Student: The target is the type VII secretion protein EsxD: MALLQVTPEMMRSTAQKIETALEHATVIANQYLANHEAMGAAWQGDGYMSSTNTAGKVQHGLVQATTYGNHLKDGLIKAAMMMEQHEMDASHSFSSFGAVST

The starting antibody Fv, with heavy (HC) and light (LC) chains each numbered sequentially, is: VH: EVQLLESGGGLVQPGGSLRLSCAASGFNFSGYKMSWVRQAPGKGLEWVSSIDSDGSDTYYADSVKGRFTISRDNSKNTLYLQMNSLRAEDTAVYYCARMNYTDSSNPRAGTVWGQGTTVTVSS VL: QAVLTQPASLSASPGASASLTCTLRSGIIVGFENIYWYQQKPGSPPQYLLRYYSDSVKQQGSGVPSRFSGSKDASANAGILLISGLQSEDEADYYCMISQAGGRVFGGGTKLTVL

Structure prediction before any mutation:
């Protein structure tokens, strides 16, 4: 007999892991961008101008990634809530049948 | 209905200990990260600690690291905060909170705060 | 420098709009953050209002009227809570919050007075 491998608790746990990964990614990105800004205070030239273009692309890419990550997180939690509501509705119906028959 | 009910607050001398409890009902407690947030009299909100849904990871504000321990018992739907080496600046109302939120139309899914329990650290 | 900075107070008239700001310190980019907003009335626990990341990624708290909304001002590196059609019951303290590395950080709060 095959068991369902996906539960509301697993969906919420996955959403928490996504949230944590997004938080870690933003800490690293913020640190990189702050370090790049500090370089500009002390160093200028073609190398710095090229690194500034790259930093802008990293920031834009991270905003896109965090947008996708947040959509996935919210979707998993919504799915977990819908599944929990369905399980509660099924349990209530079963208890009602049991009470009537006894 | 979703409810969080804190208990265990009281008056304690500096250097003393207290254990706070938060009884959860109306939701699947084991599926949620839980937090403690405190508010000193006349002051703003300060996050104290959080614990992942299965208890695998815990997080602490710098002001309480090494002195406070968050824990949970998912079989009893209860969150705990063990507070050791209490100081006068720990005086506050302590709130239990479920702070992850996904759907505005579902009252079972929203962020929920308890009523708070008061801890007073005074000589 | 505080991680989140909110003005200590703000006053507005009934029926007007209030714009409450939450400014992130240098080195934390508002575009990466979910900005959470909470309301607290005297003697009561805080209540969740909403979370704003973007117009497509946001969430309203249960029972929170649509006249409460979130946005961001990227040039000011700030989250914004807009309350339109102010009512006397909107007089309260308002806190912003972000998640960082498994923890949470609150702003100092803004006391909104409705005259």
């Amino acid at each position: 007999m095959a068991l369902l491998q996906v539960t509301p608790e697993m969906m919420r746990s996955t959403a928490q892991k996504i949230e944590t990964a997004l938080e870690h990614a933003t800490v690293i990105a913020n640190q990189y961008l702050a370090n790049h800004e500090a370089m500009g205070a002390a160093w200028q030239g073609d190398g710095y101008m090229s690194s500034t273009n790259t930093a802008g692309k990293v920031q834009h890419g991270l905003v896109q990634a965090t947008t996708y990550g947040n959509h996935l997180k919210d979707g998993l939690i919504k799915a977990a809530m819908m599944m929990e509501q369905h399980e509660m509705d099924a349990s209530h119906s079963f208890s009602s049948f049991g009470a009537v028959s006894t | 209905e979703v409810q969080l009910l804190e208990s265990g607050g009281g008056l304690v001398q500096p250097g003393g200990s207290l254990r706070l409890s938060c009884a959860a009902s109306g939701f699947n407690f084991s599926g949620y990260k839980m937090s403690w947030v405190r508010q000193a009299p006349g002051k703003g909100l300060e996050w104290v600690s959080s614990i992942d849904s299965d208890g695998s990871d815990t997080y602490y504000a710098d002001s309480v690291k090494g002195r406070f321990t968050i824990s949970r018992d998912n079989s009893k739907n209860t969150l705990y905060l063990q507070m050791n080496s209490l100081r006068a600046e720990d005086t506050a109302v302590y709130y239990c909170a479920r702070m992850n939120y996904t759907d505005s139309s579902n009252p079972r899914a929203g962020t929920v705060w308890g009523q708070g329990t008061t801890v007073t650290v005074s000589s | 420098q505080a991680v989140l900075t909110q003005p200590a107070s703000l006053s507005a008239s009934p029926g007007a709009s209030a714009s409450l700001t939450c400014t992130l310190r240098s080195g934390i980019i508002v575009g990466f953050e979910n900005i959470y907003w909470y309301q607290q009335k005297p003697g009561s626990p805080p209540q969740y209002l909403l979370r704003y990341y973007s117009d497509s990624v946001k969430q309203q708290g249960s029972g929170v009227p649509s006249r409460f909304s979130g946005s961001k001002d990227a040039s000011a590196n700030a989250g914004i809570l807009l309350i339109s059609g102010l009512q006397s019951e909107d007089e309260a303290d308002y806190y912003c919050m972000i998640s960082q590395a498994g923890g949470r950080v609150f702003g100092g709060g803004t006391k909104l007075t409705v005259l």

Tutor: Every structure and binding outcome here comes from prediction rather than measurement.

Student: Is the LC N34D mutant an improvement over the starting design for binding the target?

Tutor: No, it's predicted to be a large step backward. LC N34, in CDR-L1, hydrogen-bonds to target N70, whereas the mutant has no reliable modelled pose. Aspartate is similar in shape but cannot donate a hydrogen bond and adds a negative charge, so the neutral amide probably matters.

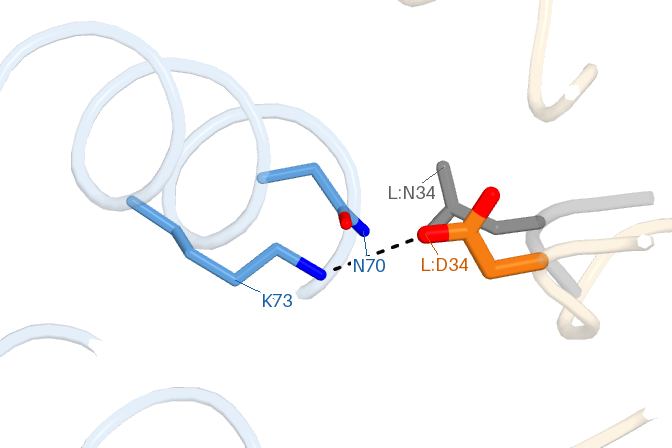
LC N34D beside target N70 and K73, with the old side chain gray, the new one orange and target residues blue. Throughout, dashed lines are the polar contacts of just the one model drawn; the text counts only contacts that most of the models share.

Student: Good or bad for binding: LC R51H?

Tutor: Bad, by prediction. LC R51 is a framework residue that forms a salt bridge with target D74, despite the like charge of target K73 nearby. With histidine, the antibody cannot be placed with confidence. A shorter, mostly neutral side chain is presumably unable to keep that bridge.

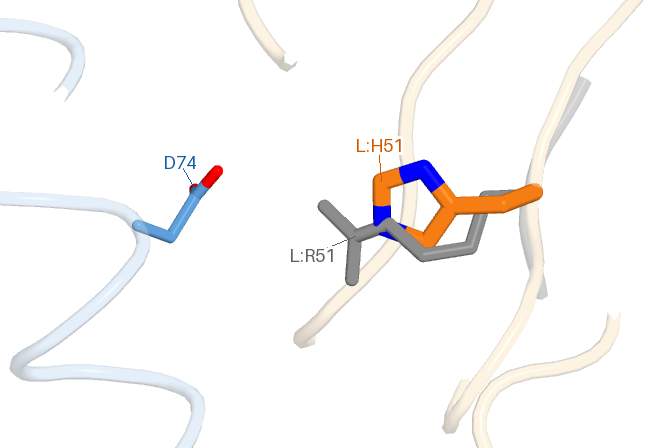
LC R51H with target D74.

Student: In short, what is the expected effect of LC Y53N on binding?

Tutor: It's expected to have essentially no effect. LC Y53, in CDR-L2, lies against target T66 and T67 and hydrogen-bonds to both, while asparagine only grazes target N70. The contacts don't explain why losing so much costs so little.

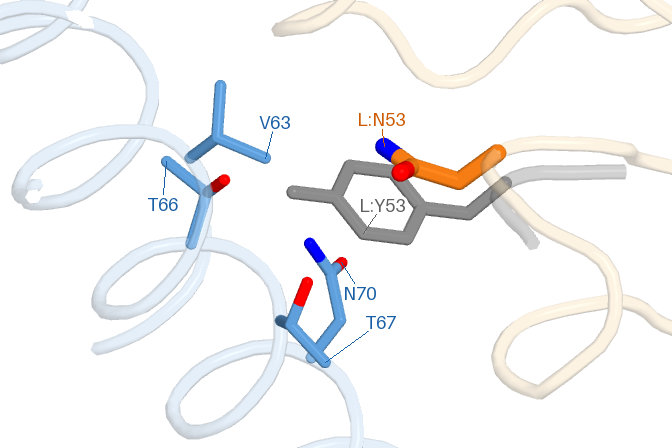
LC Y53N with target V63, T66, T67 and N70.

Student: Is the HC T102M mutant worth pursuing?

Tutor: Not for binding, which is predicted to stay about the same. HC T102, in CDR-H3, rests on target I77. The longer methionine also reaches target D74, but HC S53 loses its backbone hydrogen bond to target Q16. The gain and loss may cancel.

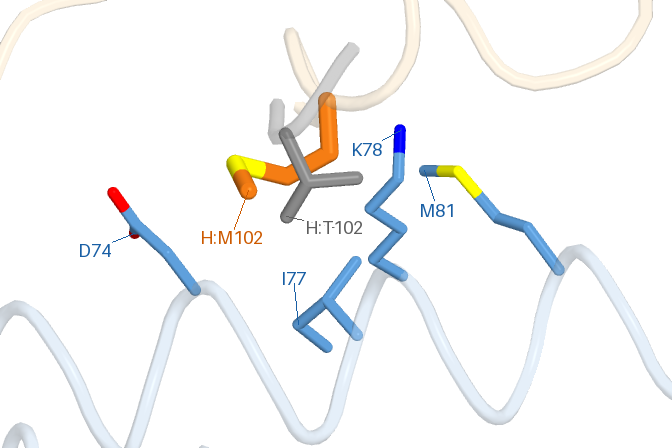
HC T102M with target D74, I77, K78 and M81.

Student: Does LC I29N improve on the running best?

Tutor: No, it's predicted to be on par. This CDR-L1 position keeps its backbone hydrogen bond to target N30, a contact that needs no particular side chain. The isoleucine's hydrophobic contact with target L33 disappears, apparently at little cost.

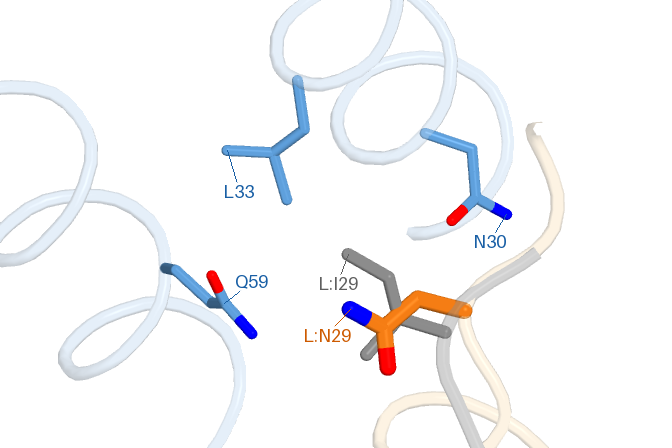
LC I29N with target N30, L33 and Q59.

Student: Is LC F32G good or bad for binding?

Tutor: It's predicted to be bad. The ring of LC F32, in CDR-L1, nestles among T26, N30, L33, Q59, L62 and V63 on the target's helices. The glycine mutant yields no trustworthy pose. Removing the side chain probably leaves this partly hydrophobic patch uncovered, and may also loosen the loop.

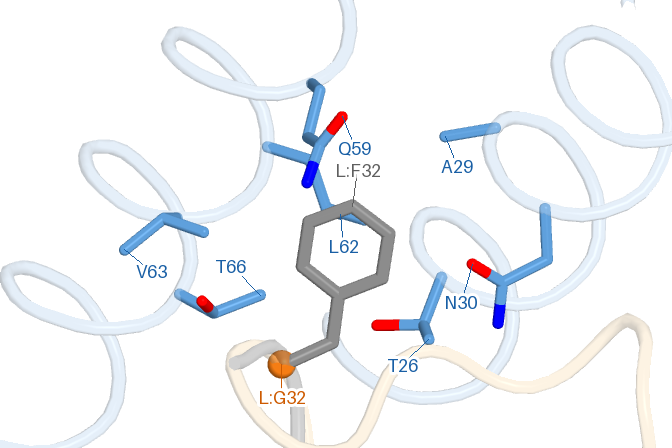
LC F32G with target T26, A29, N30, Q59, L62, V63 and T66.

Student: What effect should I expect from LC F32L?

Tutor: Expect little or no change in binding. Leucine keeps the contacts with target T26, L62 and V63 while giving up those with N30, L33 and Q59. Set beside glycine, this suggests that the patch needs hydrophobic bulk, which need not be aromatic.

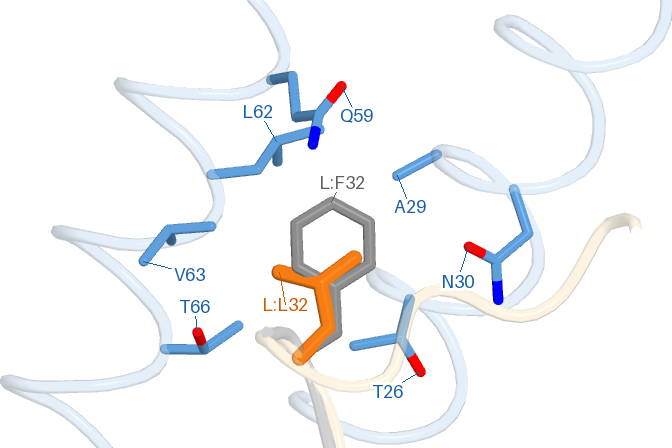
LC F32L with target T26, A29, N30, Q59, L62, V63 and T66.

Student: Is HC N28K worth pursuing for binding?

Tutor: No, predicted binding is about unchanged. HC N28, in CDR-H1, touches target E9 and hydrogen-bonds to it, and lysine forms a salt bridge there instead. That may be an even trade, since charged groups pay a price for shedding water when they pair.

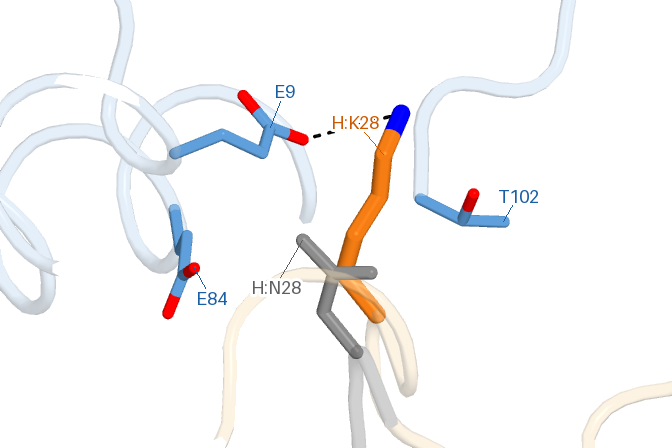
HC N28K with target residues including E9 and E84.

Student: Is the LC G27Q mutant an improvement over the running best?

Tutor: No, it comes out level in the predictions. Glycine and glutamine alike only brush target N30 from this CDR-L1 position. Elsewhere, HC S30 gains a hydrogen bond to target E9 and HC S104 meets target M81, with no evident benefit.

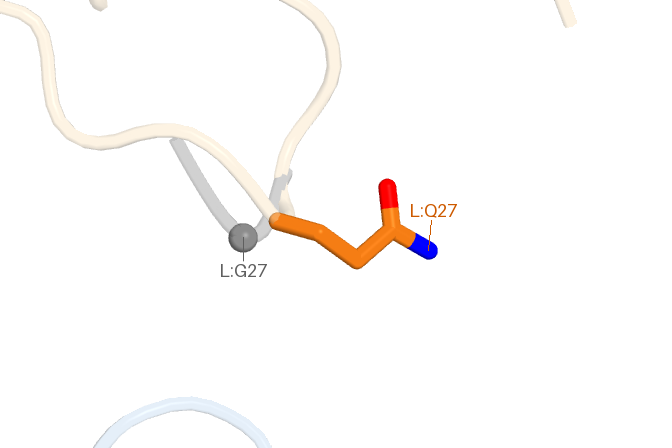
LC G27Q, with no target residue near enough to be drawn.

Student: Good or bad for binding: LC V57H?

Tutor: Bad, as modelled. LC V57, in CDR-L2, sits against target N70 and H71, and with histidine the binding pose becomes uncertain. A larger, more polar ring may not fit where the compact valine does. The starting design remains the running best.

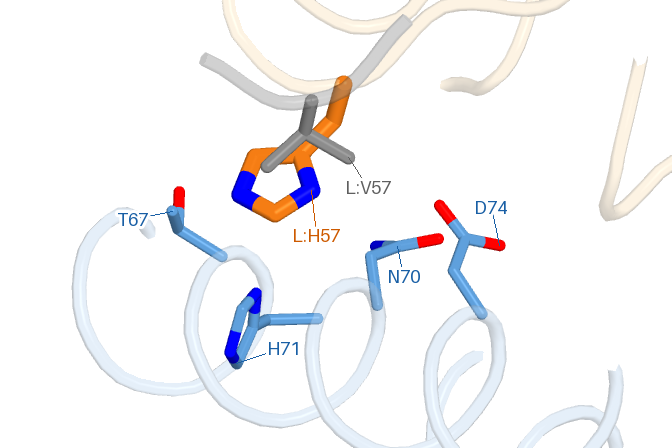
LC V57H with target T67, N70, H71 and D74.

Student: Briefly, what is the expected effect of HC A109Y?

Tutor: It's expected to enhance binding, and this mutant becomes the running best. HC A109, in CDR-H3, contacts only target M81. Tyrosine keeps that contact and extends to target E84, while HC S30 gains a hydrogen bond to target E9. The ring plausibly helps by covering helix surface that a methyl group cannot reach.

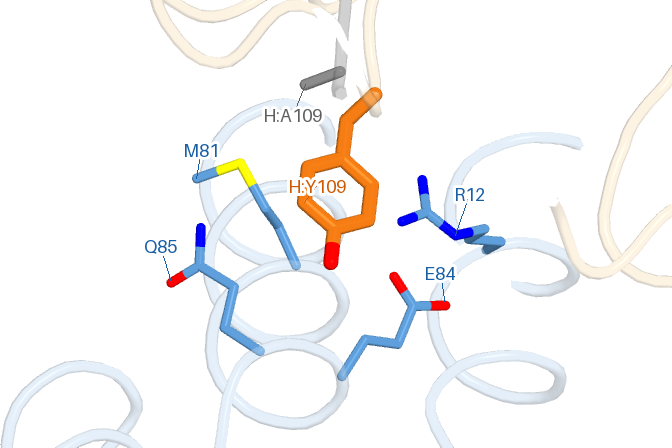
HC A109Y with target R12, M81, E84 and Q85.

Student: On that background, is LC R51S worth pursuing?

Tutor: No, it's predicted to bind far worse. Serine loses the salt bridge to target D74 and makes no lasting target contact. LC Q59 picks up a hydrogen bond to target D74, which seems a poor substitute. Together with the histidine result, this points to a need for arginine's reach and charge.

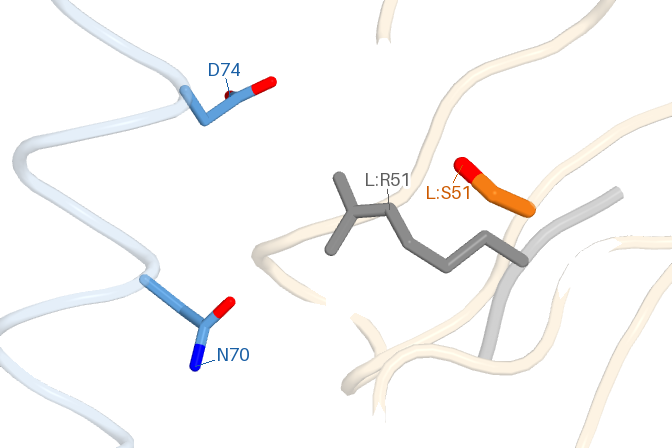
LC R51S with target N70 and D74.

Student: With HC A109Y in place, is LC I29N an improvement over the running best?

Tutor: No, it's again predicted to be on par. The backbone hydrogen bond to target N30 survives, and the contact with target L33 goes. HC Y109 adds a hydrogen bond to target Q85 without shifting the outcome, so the isoleucine stays.

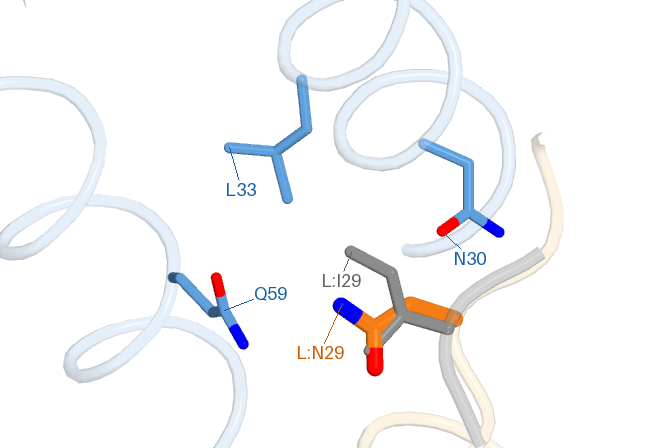
LC I29N beside target N30, L33 and Q59.

Student: Is LC S99G good or bad for binding?

Tutor: Good, by prediction, and it joins HC A109Y in the running best. LC S99, in CDR-L3, lies against target E23, which glycine scarcely reaches. Elsewhere, HC K33 gains contact with target Q16. Removing the side chain may relieve crowding or let the loop settle differently, though the contacts alone don't establish why it helps.

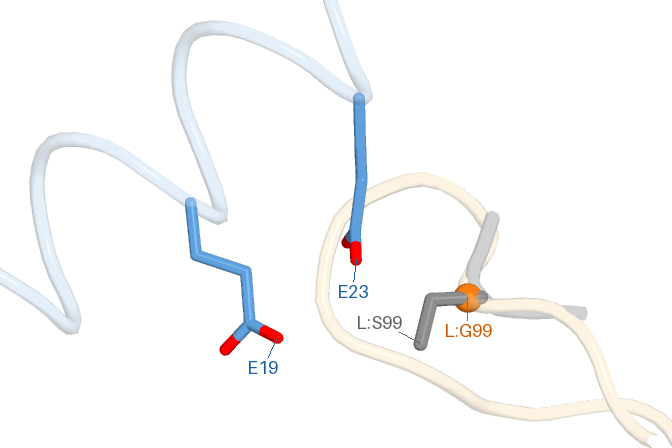
LC S99G with target E19 and E23.

Student: What is LC G99K expected to do to binding?

Tutor: It's expected to diminish binding, so glycine stays. Lysine reaches target E19 and E23 and forms a salt bridge with E19, while HC T102 gains contact with target I77. However, HC Y32 loses its hydrogen bond to target R12, and LC A101 loses its backbone hydrogen bond to target E23. The long side chain may disturb the wider fit by more than its charge pairing repays.

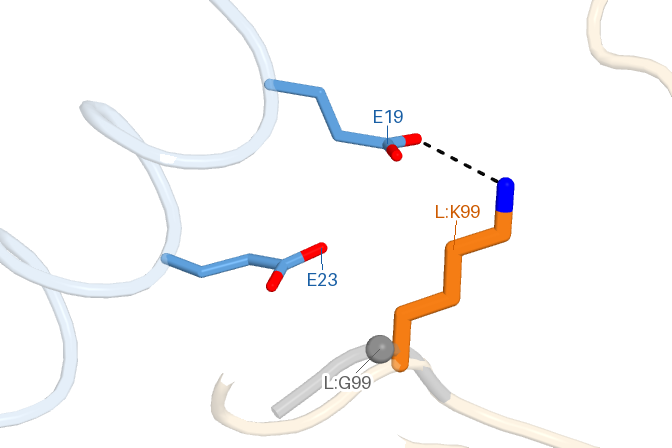
LC G99K with target E19 and E23.

Student: Is the HC D52T mutant worth pursuing?

Tutor: Not for binding, which is computed to be much the same. HC D52, in CDR-H2, only skims target Q16, and so does threonine. Simply removing the negative charge appears to achieve little.

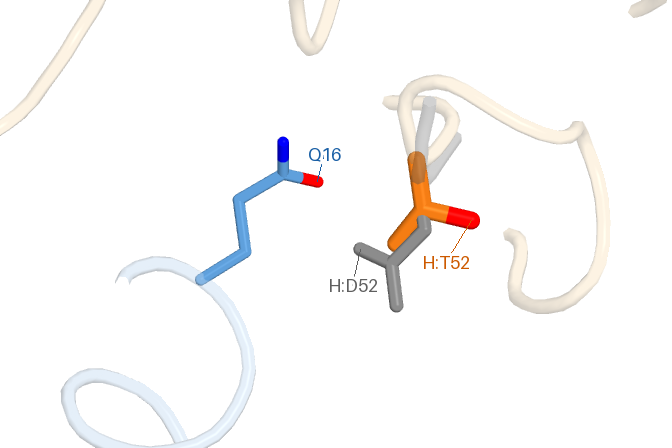
HC D52T with target Q16.

Student: Does HC D52L improve on the running best?

Tutor: Yes, it's a predicted improvement and is carried forward. Leucine lightly touches target K17 as well as Q16. HC K33 gains a salt bridge to target E19, and LC A101 comes against target H24 while losing its backbone hydrogen bond to target E23. HC Y101 also loses contact with target I77. Since threonine removes the charge without benefit, leucine's nonpolar bulk may be what counts, perhaps by repositioning its neighbours.

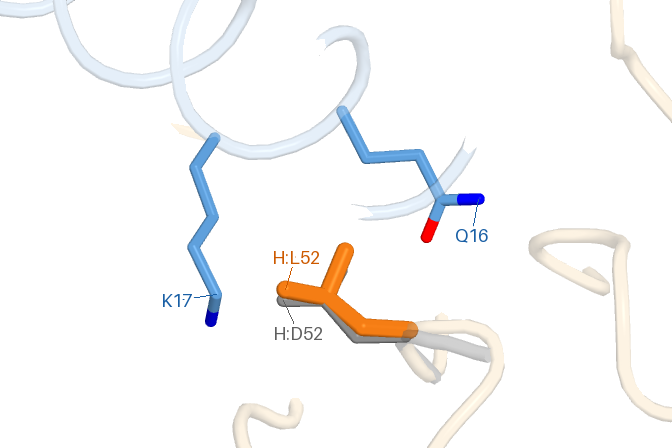
HC D52L with target Q16 and K17.

Student: Which design is best overall?

Tutor: The one with HC A109Y + LC S99G + HC D52L. It is predicted to bind far better than the starting design, with moderate confidence in its modelled interface. Its sequence is: VH: EVQLLESGGGLVQPGGSLRLSCAASGFNFSGYKMSWVRQAPGKGLEWVSSILSDGSDTYYADSVKGRFTISRDNSKNTLYLQMNSLRAEDTAVYYCARMNYTDSSNPRYGTVWGQGTTVTVSS VL: QAVLTQPASLSASPGASASLTCTLRSGIIVGFENIYWYQQKPGSPPQYLLRYYSDSVKQQGSGVPSRFSGSKDASANAGILLISGLQSEDEADYYCMIGQAGGRVFGGGTKLTVL

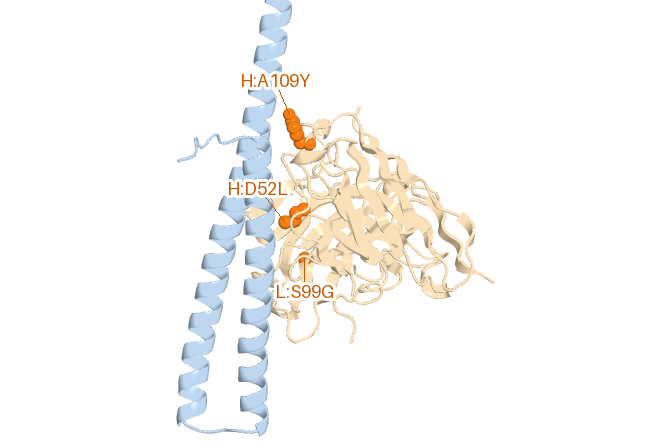
The whole final complex, with the target pale blue, the binder pale orange and the side chains that differ from the start as orange spheres.

Student: What does this target want from a binder?

Tutor: The predictions favor keeping a set of light-chain contacts: the neutral amide of LC N34 at target N70, the long, positive LC R51 at target D74, and the compact LC V57 against target N70 and H71. They also favor hydrophobic bulk at LC 32, either phenylalanine or leucine, over target T26, L62 and V63.

Around those, they favor tyrosine at HC 109 across target M81 and E84, glycine at LC 99 beside target E23, and leucine at HC 52 near target Q16 and K17. LC 27, LC 29, LC 53, HC 28 and HC 102 tolerate the mutations tried, so even a residue that looks well connected need not be essential.

They argue against aspartate at LC 34, histidine or serine at LC 51, histidine at LC 57 and stripping the side chain from LC 32. They also disfavor lysine at LC 99, where a new salt bridge comes with lost hydrogen bonds elsewhere.